# Redesigning an antibody Fv against a Rhodobacterales LprI-domain protein

The target was a lysozyme inhibitor LprI N-terminal domain-containing protein from Rhodobacterales, possibly just one domain of it. Its site was mostly helical, with a short loop running into one of the helices.

Target sequence: MAKLHHTLGTLCAALIWIAALSAPASGLPAAKRDLAYVFADCAGRMSAMMEFQWMFDGAASERTDVTITRFDVLIDATAGPEQTGRELLNWRIEAKMAQSRLLNLATFGQDERLRRQAARAAAQYVAHCEALLLG

Starting Fv: VH: QVQLQQSGAELARPGASVKLSCKASGYTFRDYASSWVKQRTGQGLEWIGENEPFNTSPYHNEKFRGKATLTADKSSSTAYVQLSSLTSEDSAVYFCARFDYHENTTYWGQGTLVTVSA VL: DVLMTQTPLSLPVSLGDQASISCRSSQSLVSRSGNTYLEWYLQKPGQSPKLLIYKVSNRVSGVPDRFSGSGSGTDFTLKISRVEAEDLGVYYCFQSSRPPYTFGGGTKLEIK

Folding the sequences together gives this model.
């Protein structure tokens, strides 16, 4: 089960965790525009999920694409006049890269324990983002 | 390597419209904003606007309202600018550009010369 | 609109000189998140612009370390410690902190 994943690199948990901890919530005020950054983070993480799913499960990828579209609408609805598209896209891409690192570790990681930890973390971000859509 | 390939030079009469294209290779359209920049001969750079993966309309330059219309085709990773009601003031090189937050750099197309003459 | 004022408009130098280009914005370029989206571009004749510096002071990969950016708020500077022939051309500052995004008027770096 885990043996196909033993051979890949070791760059893993510390860099992923540092990036994940520093990207979406750090240093931002609690003003009305905090939601646009939260939604940009989720759009990015779901975008990583969609690309990963496309390799394995096209139907799941298509459902995830709909979810990304819902977050894109929420970004547009909550962005203030001083939140530029470039700043929001920067947030989205940083979150996408962080989620992609978790998914790569979960799939190709060297150690079974680290793979399971990364898979749980990736799933927790997805679950959090999906809960935001329930209102 | 990301490459932005722009459509060829345009020769147009006053009052006509032209549609310029910019096709990206090497990445998905959803990750990037596509900017358009005007440069008249011997002049500086002027930002026209950009298409974004989410729709935040305040990023179009008001100076180009009614003149430039930005659209995109996600399936072909191609951005467009349509210039309408052309005058000699619209004769310029038009560049497309995309900022890559993965590499922290901007990719530029080669530019499209638009010439408006009677 | 944010007005970006570059000085000087023309900067004649000898090769090996230090060069300094100023860019001032009519409004603060500090965004709501605290980032400052101020960029420096070089455009050589007949070419597309090339990004040198992003977010005030960060060099793009491959840009020589003789290029440095500094500043904050409304006042920004690009310095070239030892000008080489390949550095000649027109330099533009660019802000994307406040729509519409705007370029400075350009500074032509040329041989005396």

All structures and binding effects were predicted computationally, not measured. Numbering is sequential along each chain. Binder residues carry VH or VL, and unprefixed residues belong to the target.

## Round 1: VH Arg30Leu

VH Arg30Leu appeared to impair predicted binding. The CDR-H1 arginine had formed a salt bridge with Asp65 and lain against Ile68 and Arg92. Leucine only grazed Leu89 and Arg92, so the lost bridge probably outweighed any relief from separating like charges.

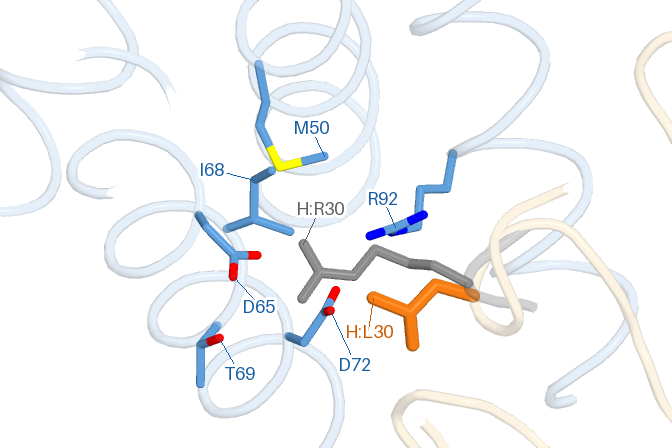
VH Arg30Leu near Asp65, Ile68 and Arg92, with the old side chain gray, the new one orange and target residues blue. The close-ups each come from a single predicted structure, whose polar contacts are dashed; a bond that most other predictions lack is treated as absent in the text.

## Round 2: VH Pro53Ser, VH Thr56Tyr and VL Ser96Ile

Computed against the current lead, still the starting Fv, these swaps were negative for binding. In CDR-H2, VH Tyr56 gained hydrogen bonds to Asp72 and Arg92, but VH Ser53 gave up proline's packing against Leu89. VL Ile96 touched Arg86 as serine had. No swap could be blamed individually.

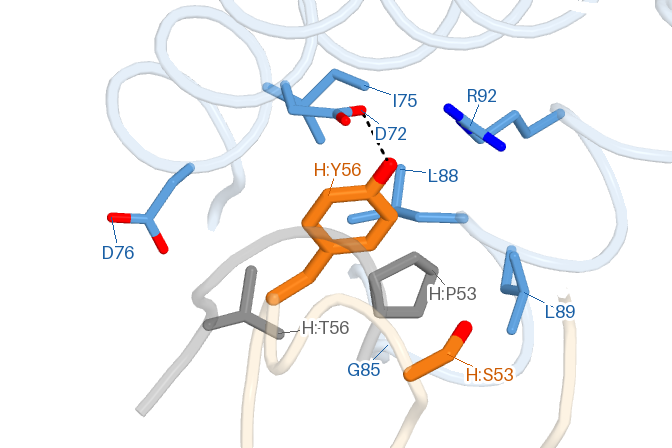
VH Thr56Tyr and VH Pro53Ser near Asp72, Leu89 and Arg92.

## Round 3: VL Tyr101Glu

With VL Tyr101Glu, the Fv was predicted to bind about as before. This CDR-L3 position kept Thr84 but lost Arg86, forming no salt bridge despite its new charge. Hydrogen bonds gained elsewhere in VL may have compensated, and the lead stood.

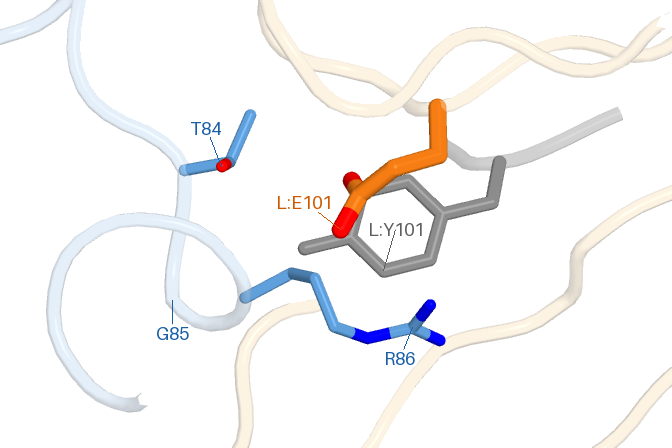
VL Tyr101Glu beside Thr84, Gly85 and Arg86.

## Round 4: VH Tyr32Leu, VH Phe54Asn and VL Arg98Met

These swaps appeared to weaken binding in the model. VH Phe54 had nestled among Asp72, Ile75, Gly85, Leu88 and Leu89, whereas asparagine retained only Asp72. The other positions remained peripheral, making lost hydrophobic packing the likeliest cause, though it was not isolated.

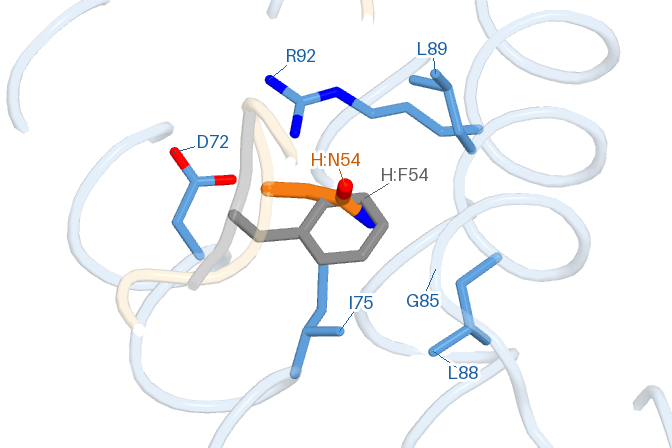
VH Phe54Asn near Asp72, Ile75, Leu88 and Leu89.

## Round 5: VH Ala33Met, VH Pro53Trp and VH Tyr101Glu

The computed outcome for this trio was flat, leaving the lead unchanged. Methionine and tryptophan both added packing around Leu89. In CDR-H3, VH Glu101 replaced tyrosine's hydrogen bond to the Arg86 backbone with a salt bridge, while VH Glu50 and VH Ser35 let go of that arginine. Gains and losses may have cancelled.

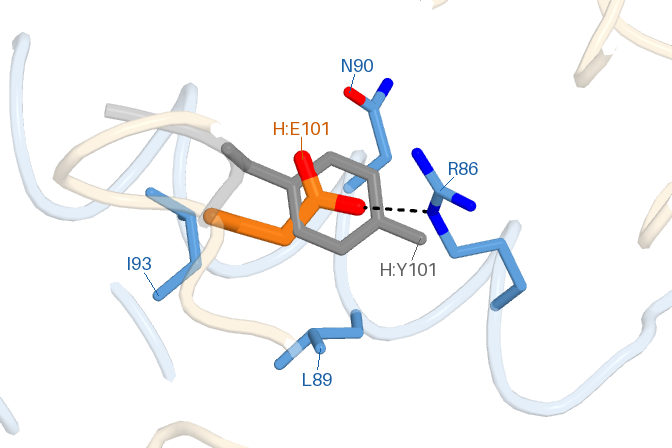
VH Tyr101Glu with Arg86, Leu89, Asn90 and Ile93.

## Round 6: VH Pro53Arg

Carrying VH Pro53Arg, the Fv was expected to bind much as before. Arginine traded packing against Leu89 for a salt bridge with Asp72, but also approached the positive Arg92. The exchange looked even and was not kept.

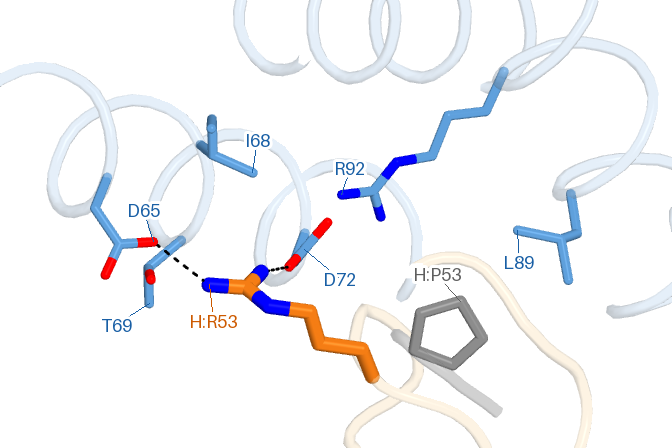
VH Pro53Arg near Asp72, Leu89 and Arg92.

## Round 7: VL Tyr37Phe

VL Tyr37Phe appeared to improve predicted binding and became the current lead. The CDR-L1 ring still rested against Glu87 and now reached Asn90 too. The hydroxyl had made no hydrogen bond to the target in the starting Fv, so removing it may have let the ring sit closer.

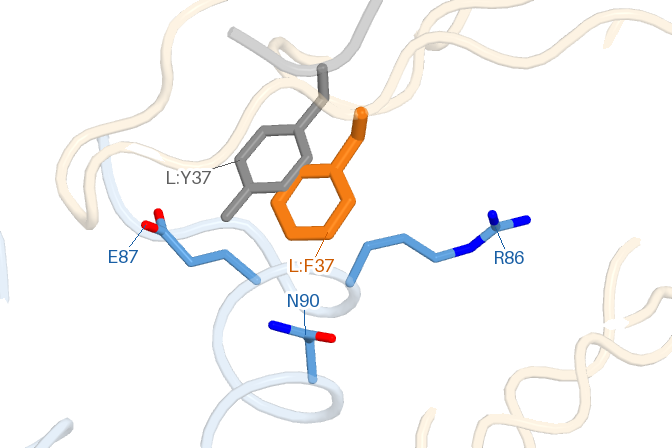
VL Tyr37Phe beside Arg86, Glu87 and Asn90.

## Round 8: VH Arg30Tyr

Computed against the new lead, VH Arg30Tyr was negative for binding. Arginine had engaged Asp65, Ile68 and Thr69, while tyrosine found no stable partner. VH Asp31 gained a salt bridge with Arg92, apparently too little to compensate. As with leucine, a neutral residue could not pair with Asp65.

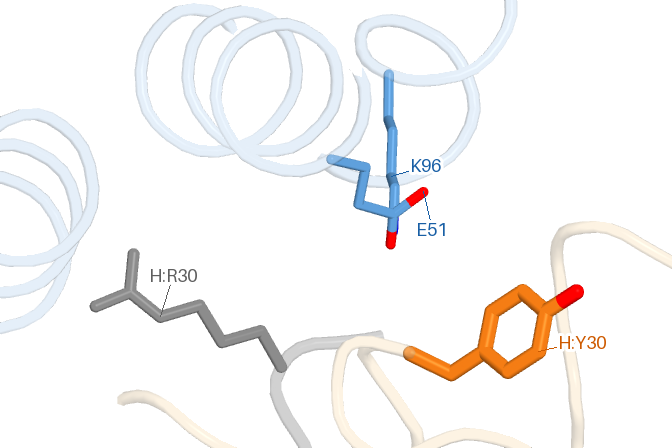
VH Arg30Tyr near Glu51 and Lys96, with the old binder laid onto the new pose.

## Round 9: VH Asp31Phe

With VH Asp31Phe, the Fv was predicted to bind less readily. Aspartate had bridged to Lys96 and touched Ile93, despite lying near the acidic Glu51. Phenylalanine merely leaned on Lys96, suggesting that the charge pair was worth more.

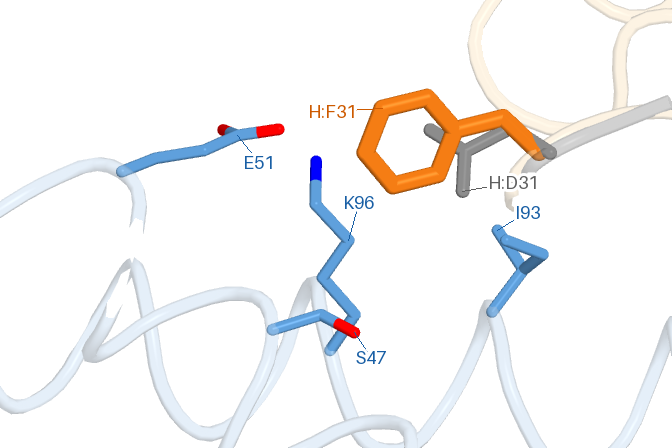
VH Asp31Phe among Ser47, Glu51, Ile93 and Lys96.

## Round 10: VH Asp31Gly

VH Asp31Gly appeared to impair modelled binding. Glycine lost Lys96 and Ile93 and only brushed Leu89 and Arg92. Since both a large and a tiny replacement fared worse, the missing carboxylate explained things better than size did.

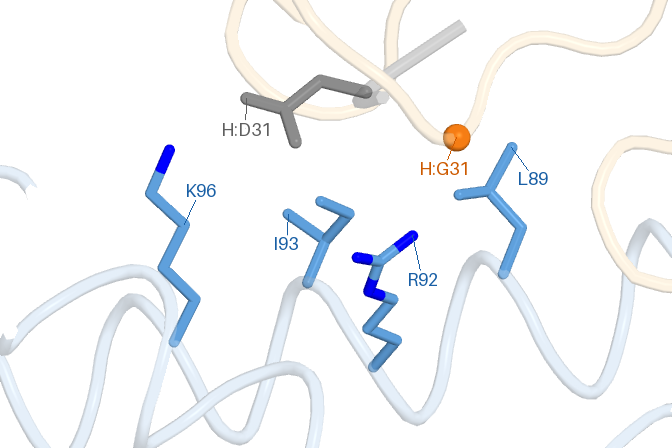
VH Asp31Gly near Leu89, Arg92, Ile93 and Lys96.

## Round 11: VH Tyr101Phe

The computed outcome for VH Tyr101Phe was positive, and it joined the lead. Phenylalanine gave up the hydrogen bond to the Arg86 backbone but packed against that residue, keeping Leu89, Asn90 and Ile93. The bond may not have repaid the cost of burying a hydroxyl.

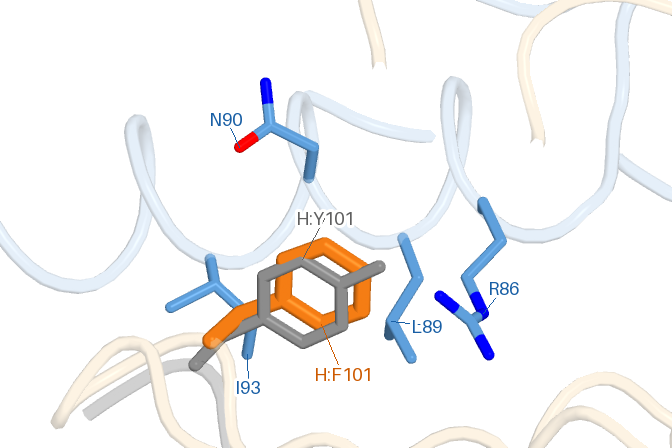
VH Tyr101Phe against Arg86, Leu89, Asn90 and Ile93.

## Round 12: VH Glu50Val

With VH Glu50Val, the Fv was predicted to bind far less readily. The CDR-H2 glutamate had formed a salt bridge with Arg86. Valine touched Leu89 instead, the pose shifted, and CDR-H1 lost contacts with Ile68, Arg92 and Ile93. Arg86 probably needed an acidic partner, which VH Glu101 had supplied when this bridge broke in round 5.

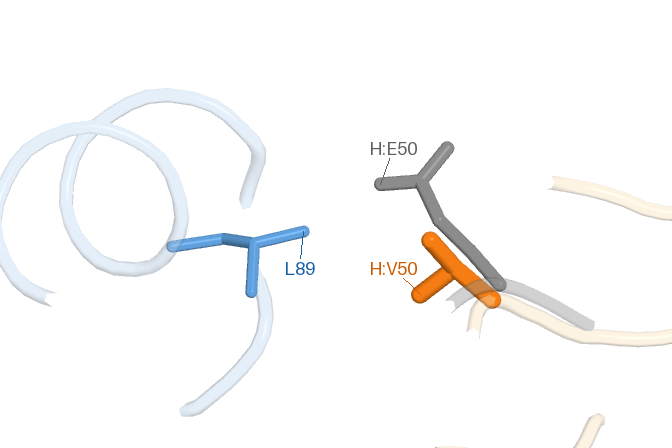
VH Glu50Val near Leu89, with the old binder laid onto the new pose.

## Round 13: VL Phe37Gly

VL Phe37Gly appeared to weaken predicted binding. Glycine could reach neither Glu87 nor Asn90, and VH His102 slipped from Ile93 and Lys96 to Met97. Together with round 7, this suggested that the ring itself was useful.

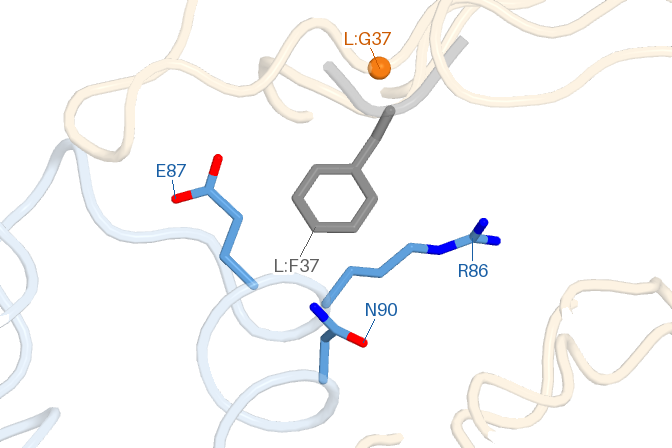
VL Phe37Gly near Arg86, Glu87 and Asn90.

## Round 14: VH Phe54Gln

Computed against the current lead, VH Phe54Gln was negative for binding. Glutamine only skimmed Asp72, Ile75 and Arg92, abandoning Gly85, Leu88 and Leu89. This single swap supported the suspicion from round 4 that a polar amide suited this largely hydrophobic patch poorly.

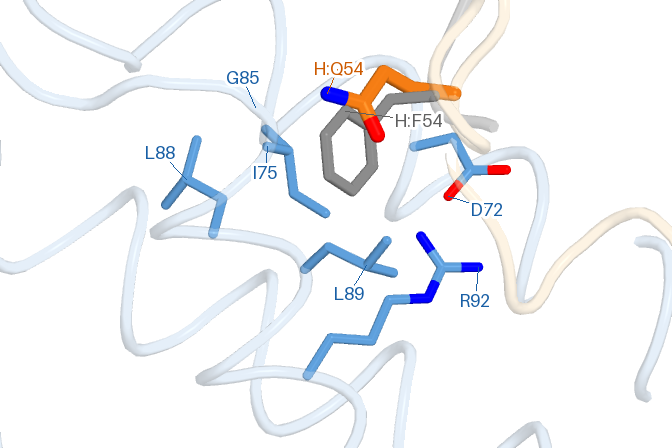
VH Phe54Gln near Asp72, Ile75, Leu88 and Leu89.

## Round 15: VH Asn55Arg, VH Phe101Gly and VL Ser31Thr

With these swaps, the Fv was predicted to bind more readily, and all entered the lead. VH Arg55 formed a salt bridge with Asp76, which asparagine had only grazed, and VL Thr31 preserved the hydrogen bond to Glu87. VH Gly101 lost all the ring's packing, while CDR-H1 gained hydrogen bonds to Glu51, Asp65 and Thr69. The credit could not be divided, but the ring was dispensable in this combination.

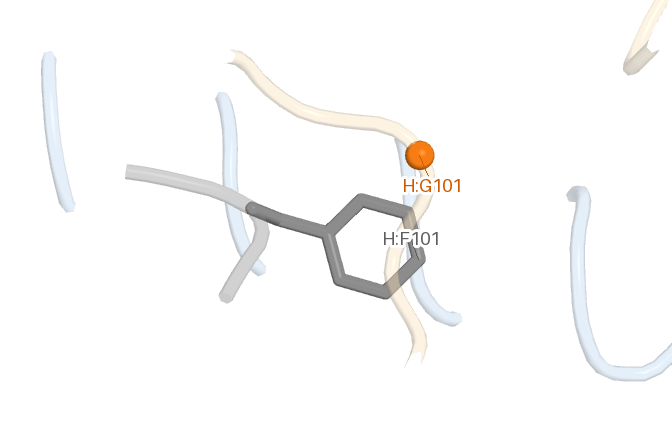
VH Phe101Gly, with the old binder laid onto the new pose and no target residue near enough to draw.

## Round 16: VH Thr56Pro

VH Thr56Pro appeared to have no real effect on predicted binding and was not kept. Both residues lay at the fringe of Asp76, so there was little to lose.

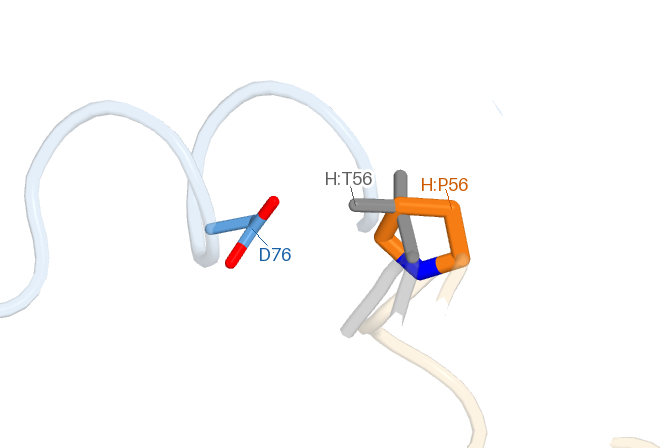
VH Thr56Pro beside Asp76.

## Round 17: VH Ala33Gly, VH Glu52Asp and VH Phe99Leu

The computed outcome for this set was positive, and it became the lead. VH Leu99 hydrogen-bonded to Arg86 through its backbone, where phenylalanine had only packed. VH Asp52 withdrew from Gly85, and VH Gly33 remained marginal. Meanwhile VH Tyr59 gained a hydrogen bond to the Gly85 backbone, and VH His102 one to Asn90. Smaller side chains may have allowed closer seating, though none was tested alone.

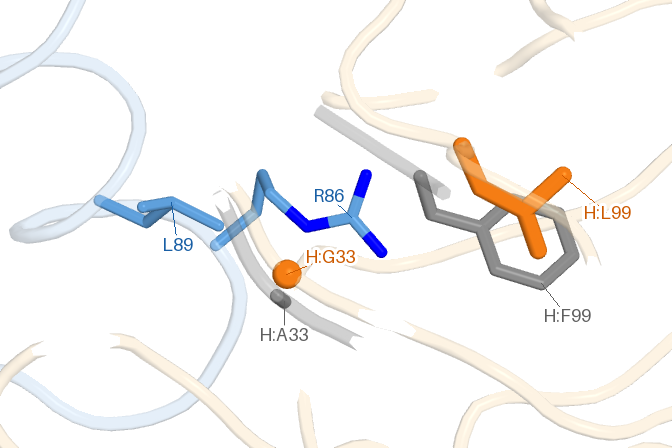
VH Phe99Leu and VH Ala33Gly near Arg86 and Leu89.

## The final design

The round 17 design was the best overall, with a confidently modelled interface and predicted binding far better than the start. It carried VH Ala33Gly, VH Glu52Asp, VH Asn55Arg, VH Phe99Leu, VH Tyr101Gly (by way of phenylalanine), VL Ser31Thr and VL Tyr37Phe. The VH Arg55 salt bridge did not persist in the final model, where VH Thr56 hydrogen-bonded to Asp76.

Final Fv: VH: QVQLQQSGAELARPGASVKLSCKASGYTFRDYGSSWVKQRTGQGLEWIGENDPFRTSPYHNEKFRGKATLTADKSSSTAYVQLSSLTSEDSAVYFCARLDGHENTTYWGQGTLVTVSA VL: DVLMTQTPLSLPVSLGDQASISCRSSQSLVTRSGNTFLEWYLQKPGQSPKLLIYKVSNRVSGVPDRFSGSGSGTDFTLKISRVEAEDLGVYYCFQSSRPPYTFGGGTKLEIK

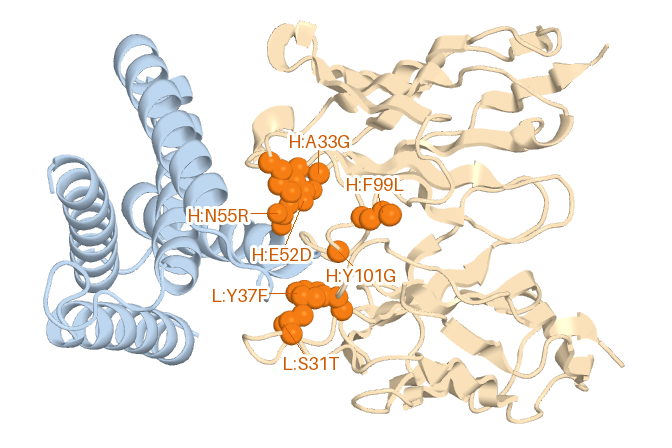
The final complex, with the target pale blue, the binder pale orange and side chains that differ from the start as orange spheres.

## What this target wants

The predictions favored complementary charges, above all an acid at VH 50 for Arg86, along with arginine at VH 30 for Asp65 and aspartate at VH 31 for Lys96. They also favored phenylalanine at VH 54 against Ile75, Leu88 and Leu89, and at VL 37 against Glu87 and Asn90. The final model added hydrogen bonds from small polar CDR-L1 residues to Glu87.

VH 101 was more permissive, doing better without its hydroxyl and, alongside other swaps, accepting glycine. Individual swaps at VH 53, VH 56 and VL 101 changed little. The predictions argued against neutralizing the charged anchors, even to escape a nearby like charge, against polar amides at VH 54, and against removing the ring at VL 37.